A nanobody against a bacterial monooxygenase

A lysine on a beta strand lay at the heart of this site, with its long side chain available for packing and its backbone available for hydrogen bonding. It belonged to the target, an antibiotic biosynthesis monooxygenase from Mycolicibacterium bacteremicum, and the binder was a nanobody. Every structure and outcome described here is a computer's prediction about the interface, and none was measured at the bench.

Target sequence: MSVTVLLELRFQPDAVDRAREVMGRALTDTRAFAGNVVTDVLIDEDDETHWIIYEVWESVDHDEAYRAFRAGEGKLTDLPPLLAAPPNKTRYTTSDV

Starting nanobody: QVQLQESGGGLVQPGGSLRLSCTASESIFSLNYMGWYRQISGKERELVARIWSFFGFLDYSDSVKGRFTITRDNTKNTVYLQMNSLKRGDTAVYYCNAQRFRGGSNEEIWGQGTQVTVSS

This is the structural model for those sequences.
Amino acid sequence: MSVTVLLELRFQPDAVDRAREVMGRALTDTRAFAGNVVTDVLIDEDDETHWIIYEVWESVDHDEAYRAFRAGEGKLTDLPPLLAAPPNKTRYTTSDV
Amino acid sequence: QVQLQESGGGLVQPGGSLRLSCTASESIFSLNYMGWYRQISGKERELVARIWSFFGFLDYSDSVKGRFTITRDNTKNTVYLQMNSLKRGDTAVYYCNAQRFRGGSNEEIWGQGTQVTVSS
């Protein structure tokens, strides 16, 4: 079953330009990763430091394989210094309602 | 339902060391973070250390920086708290804590707590 992930990121006020660069490179890999259906960046209309990364994965296993990649060989060492707060992730299944 | 199983507490002399462990019943990648809070007698529960499941983000309270280290073993869904240079003021009940994904809201999960006593 496909799953949708919302990854909430909050960047430091002076880090937004750098965040665009870092995330642009990182999400190229995300979109190419096995099981990624779509990845979109949503930016809060009132706060450019507040982003939601909207991701659809073919299954929970694909999502978790991607997270394991980012915990190891795909680690993004230049992203954590740009964050003002810890990231928050939520995950949903799709309904035909 | 996510369960947290803690171990490693006990009695130790000042300057000594202890290592706490906490194992989650689900994959650590289905959790936002795992970590430790403590409750010192007569005080509110406070964050000790926390490790986020992605990006390797770590939180430490100022009172434990340099003395405590949180690590994780992703294949065992286990986090460890290495506590060195223990002081009498570290005496507390230590609670494993995790945040589980739950649709549009996240669920806080707590262990039963383990007593750490620093006394000679």

Residues are numbered sequentially along each chain, without an antibody numbering scheme. The target's lysine, K89, sat in a strand running from N88 to Y92, preceded by a loop containing P86 and P87. In the starting design, the binder's CDR1 laid F29 against the target's helical residues E64, R67, A68 and A71, while N32 hydrogen-bonded to N88 and the backbone of K89. CDR2 brought W52, F54, F55 and F57 to a greasy patch of target prolines and leucines. From CDR3, F101 rested on the target's K89 and T90, and N106 hydrogen-bonded to N88. Each mutant was built on the running best, initially this design, and compared with it.

The first mutant combined W52Y and F57S in CDR2 and was predicted to diminish binding. The binder's W52 had lain against the target's P86 and P87, and F57 against P80 and P86, but the mutant could not be placed reliably. Aromatic faces stack well on proline rings, so shrinking one and removing the other plausibly weakened that grip, though neither swap was tested alone.

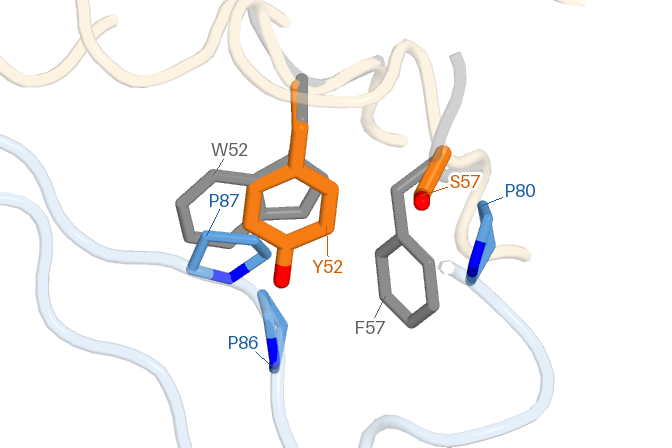
W52Y and F57S laid onto the earlier design's pose near target P80, P86 and P87, with old side chains gray, new ones orange and target residues blue. Each close-up shows one of several predicted models, with close polar atoms joined by dashes; some don't hold up in repeat predictions, and the text doesn't count them.

F29H and S30Q, made together in CDR1, were predicted to diminish binding. The binder's F29 had covered the target's helix, while S30 only grazed E64 and R91. No dependable pose emerged afterward. Histidine is smaller and more polar than phenylalanine and may have suited the helix's alanines less well, but the longer glutamine could also have contributed.

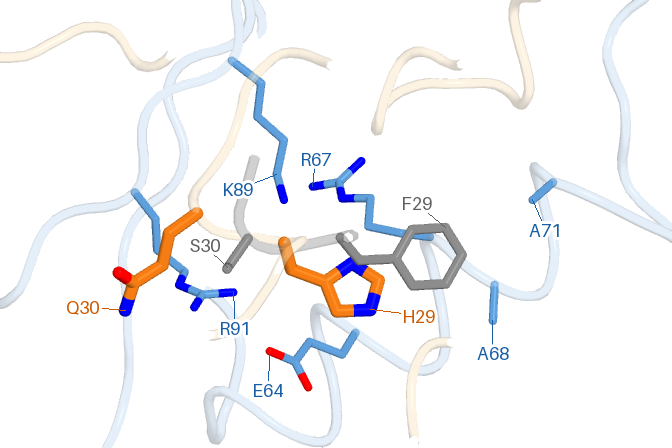
F29H and S30Q beside target E64, R67, A68, A71, K89 and R91.

For M34V, also in CDR1, the prediction was diminished binding. The binder's M34 had no lasting contact with the target, so contacts do not explain why the pose became uncertain. This position usually points into a nanobody's core, where a short, branched valine might support the loop differently.

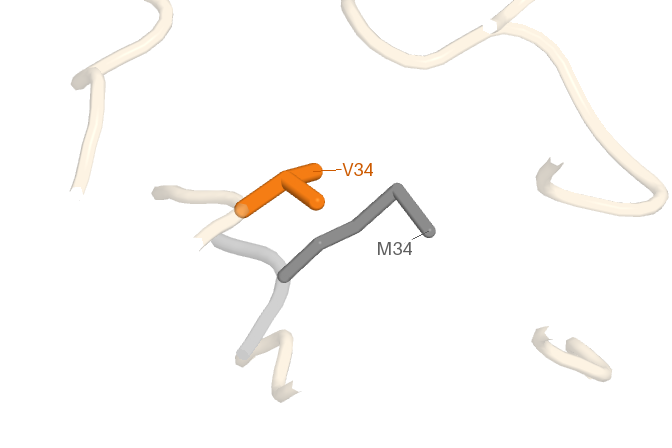
M34V, with no target residue near enough to be drawn.

Pairing L58T in CDR2 with G104S in CDR3 was predicted to boost binding. Binder position 58 made no persistent contact as either leucine or threonine. G104 had only brushed the target's Y92, whereas S104 formed a backbone hydrogen bond to it. Serine restricts the backbone more than glycine does and may have steadied the loop against the strand, although the two swaps were not separated. Both entered the running best.

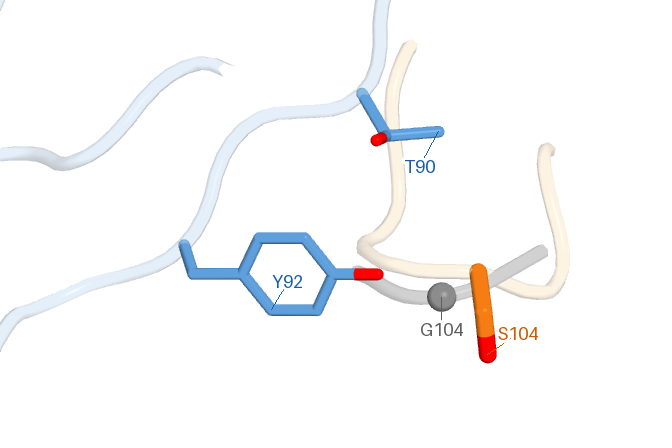
G104S beside target T90 and Y92.

The mutant carrying F55A in CDR2 and F101K in CDR3 was predicted to boost binding. The binder's F55 had reached the target's L76, L79, P80 and P87, while A55 touched only P87. F101 had leaned on the target's K89, whereas K101 lay along T90 and hydrogen-bonded to N88. Lysine can do both because it has a hydrocarbon stem and a charged tip that donates hydrogen bonds.

Other contacts shifted too. The binder's F29 gained a backbone hydrogen bond to the target's K89, and F57 traded P80 for A85. The binder's S104 lost its bond to Y92, and R102 came near the target's similarly charged R91. Removing bulk may have let the nanobody settle differently along the strand, but the credit belongs to the pair, and both swaps were carried forward.

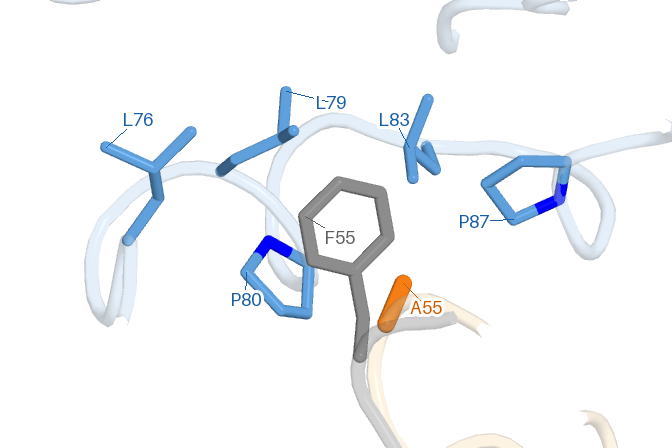
F55A beside target L76, L79, P80, L83 and P87.

R102E with G103F, in CDR3, was predicted to diminish binding sharply. The binder's R102 had sat near the target's R91, and G103 had shared a backbone-to-backbone hydrogen bond with that same arginine. The mutant had no trustworthy pose. Glutamate should in principle complement an arginine, but any benefit may have been overwhelmed by putting a large ring where two backbones met. The charge reversal was never assessed alone.

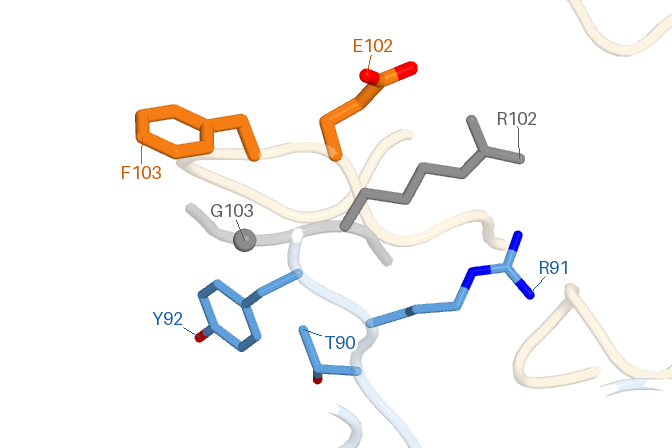
R102E and G103F laid onto the earlier design's pose near target T90, R91 and Y92.

Binding was predicted to diminish greatly with F29M and F57M together. The binder's F29 had been resting on the target's R67, A68 and A71, and F57 on L83, A85, P86 and P87. With methionines there, the complex could not be modelled with confidence. Methionine is hydrophobic but flexible and lacks a flat face, so ring shape may have mattered at either position or both.

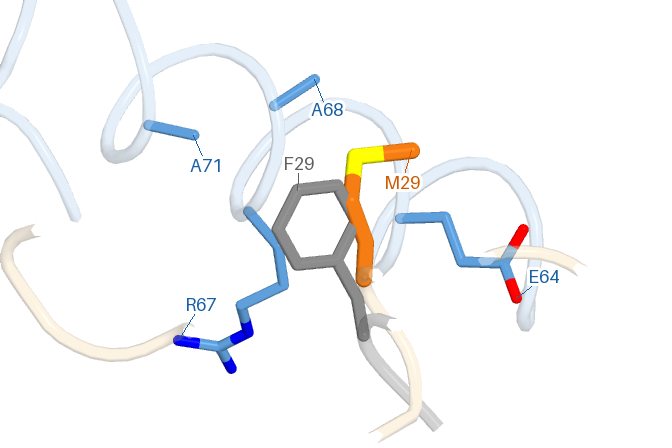
F29M beside target E64, R67, A68 and A71.

E107Y, in CDR3, was predicted to diminish binding by a wide margin. The binder's E107 had no regular partner on the target, yet replacing it left the pose unresolved. The contacts offer no explanation, and an effect on the loop itself is only a guess.

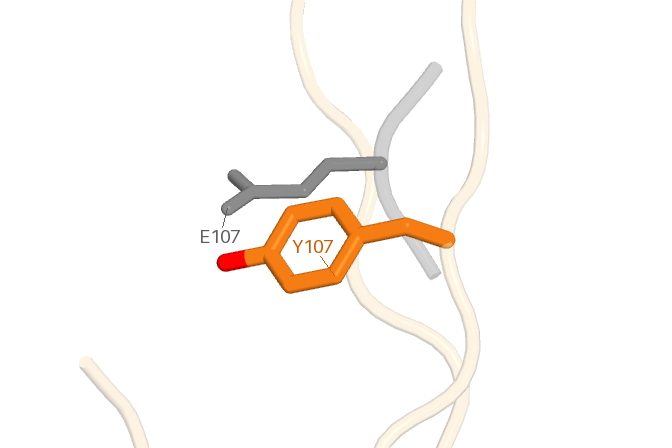
E107Y, with no target residue within drawing range.

The single swap G103S was predicted to diminish binding steeply. The binder's glycine had bonded to the backbone of the target's R91, and the serine version found no reliable placement. Glycine has no side chain and can adopt backbone angles that other residues resist, and either property might have allowed that close approach.

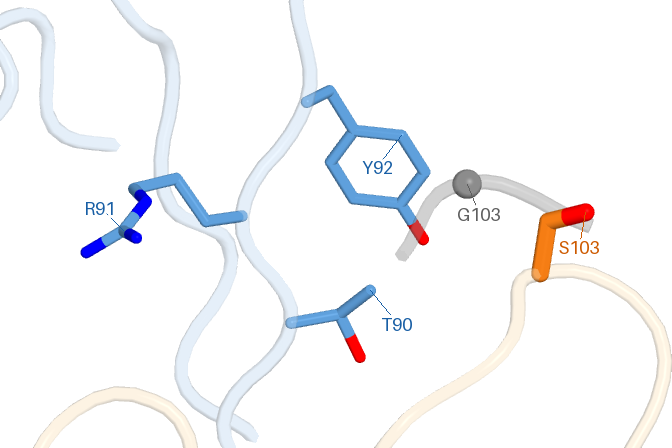
G103S beside target T90, R91 and Y92.

With F29L, predicted binding diminished greatly. The binder's phenylalanine had spread over the target's R67, A68 and A71 and made a backbone hydrogen bond to K89, while leucine gave no credible pose. This swap isolated position 29 and suggested that hydrophobicity alone was insufficient. A broad, flat ring probably fitted best over the small alanines and the arginine's stem, a reading consistent with the histidine and methionine mutants.

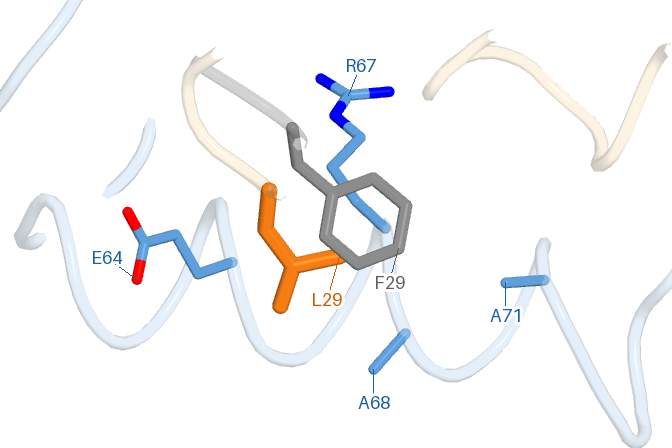
F29L beside target E64, R67, A68 and A71.

G103A was predicted to diminish binding severely. It added only a methyl group where the binder's backbone met that of the target's R91, yet the pose became uncertain. Since alanine fared like serine, the hydroxyl was probably not the problem, and any side chain may have been too much.

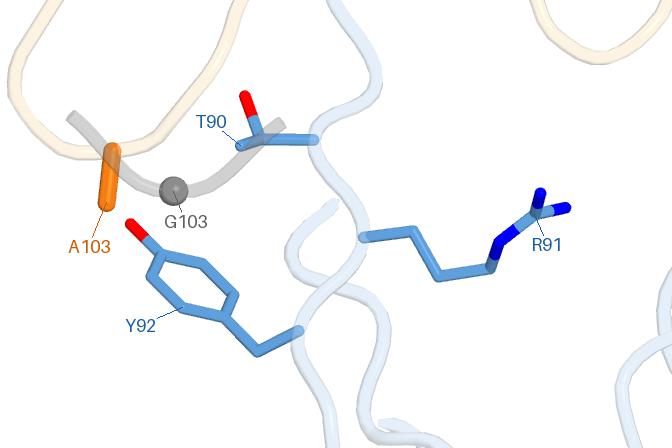
G103A laid onto the earlier design's pose near target T90, R91 and Y92.

The prediction for G103P was that binding would diminish drastically. In place of the binder's backbone bond to the target's R91, there was no dependable arrangement at all. Proline locks the backbone and has no amide hydrogen to donate, making it a poor partner for a strand. All the replacements tried here pointed toward a need for glycine's small size or flexibility.

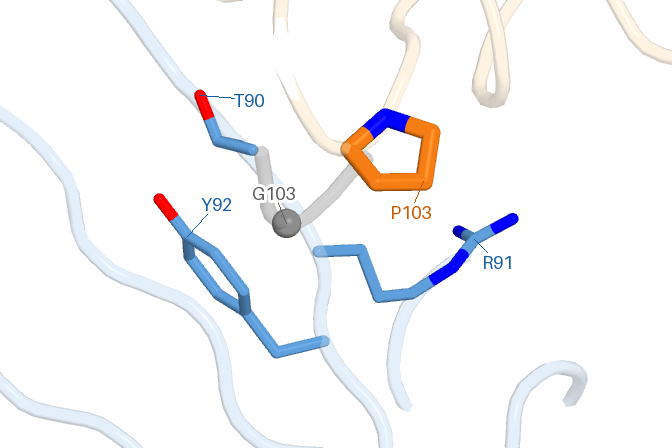
G103P beside target T90, R91 and Y92.

R100Q, in CDR3, was predicted to boost binding. Neither side chain at binder position 100 held a contact with the target, but other residues gained some. The binder's N32 now packed against the target's K89, and K101 lay against N88 and formed a backbone-to-backbone hydrogen bond with R91. Removing one positive charge from the run of R100, K101 and R102 may have helped the loop settle on a strand that was itself positive. The swap joined the running best.

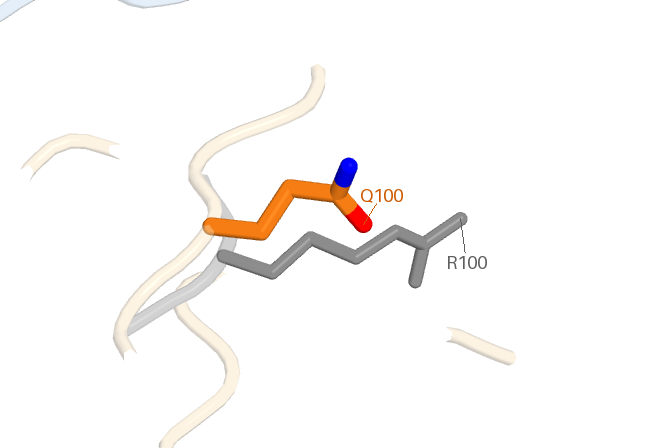
R100Q, with no target residue close enough to appear.

S105G was predicted to diminish binding heavily. The binder's S105, in CDR3, had no consistent contact with the target, so the loss of a reliable pose had no direct explanation. An extra glycine may have loosened this version of the loop.

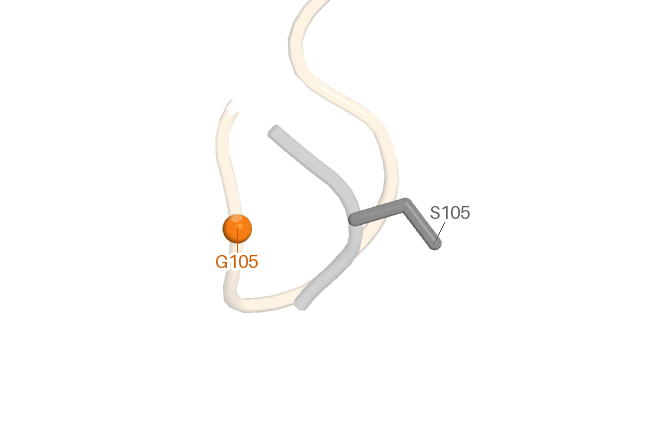
S105G laid onto the earlier design's pose, with no target residue near enough to be drawn.

E107Y, now made in the design containing Q100, was predicted to boost binding. Neither the binder's glutamate nor its tyrosine engaged the target steadily, so contacts do not account for the reversal. The two backgrounds differed only by R100Q. Perhaps E107 had balanced the charge of R100 within the binder and became dispensable once that arginine was gone. Y107 was kept in the running best.

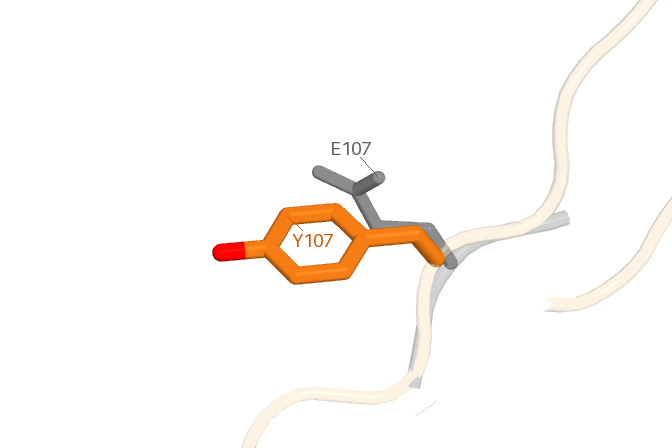
E107Y, with no target residue close enough to be shown.

S105G, now made alongside Y107, was predicted to leave binding about the same. Binder position 105 again lacked a lasting contact, and R102 no longer sat close to the target's R91. The loop containing tyrosine may have tolerated added flexibility better, though the contacts do not show why. The running best retained S105.

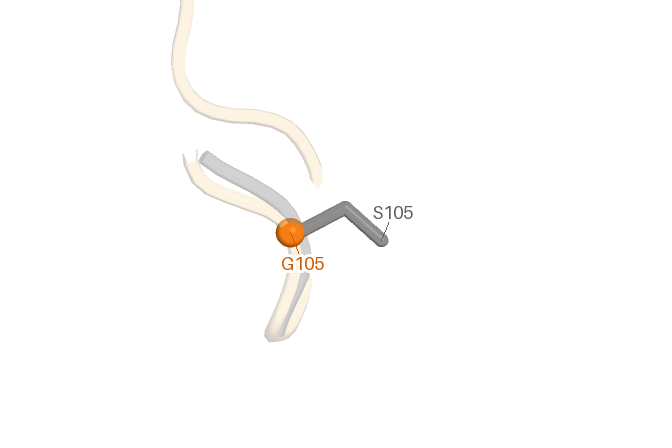
S105G, with no target residue in the drawn neighborhood.

The best design overall carried F55A, L58T, R100Q, F101K, G104S and E107Y. It was predicted to bind far better than the starting nanobody, and its interface was modelled with confidence.

Final nanobody: QVQLQESGGGLVQPGGSLRLSCTASESIFSLNYMGWYRQISGKERELVARIWSFAGFTDYSDSVKGRFTITRDNTKNTVYLQMNSLKRGDTAVYYCNAQQKRGSSNYEIWGQGTQVTVSS

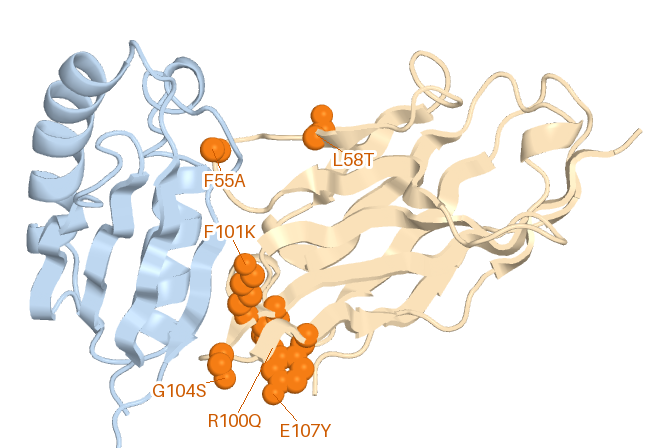
The whole final complex, with the target pale blue, the binder pale orange and side chains that differ from the start as orange spheres.

For this target, the predictions favored phenylalanine at binder position 29, lying across the target's helix at R67, A68 and A71. They favored aromatic rings around the target's proline-rich loop, with W52 on P86, F57 along L83 and A85 to P87, and F54, which was never varied, against R67, P87 and K89. A small alanine sufficed at binder position 55 when accompanied by K101. Along the target's strand, the favored design used polar side chains and backbone pairing: the binder's N32 engaged N88 and K89, K101 reached N88, T90 and R91, and G103 bonded to the backbone of R91.

The predictions argued against replacing the binder's G103, exchanging F29 for an aliphatic residue, shrinking W52 and F57 together, or putting valine at position 34. They also favored treating CDR3 as a unit, even where it did not touch the target. Neutral glutamine was preferred to arginine at position 100, tyrosine at 107 helped only with that glutamine present, and glycine at 105 was at best neutral.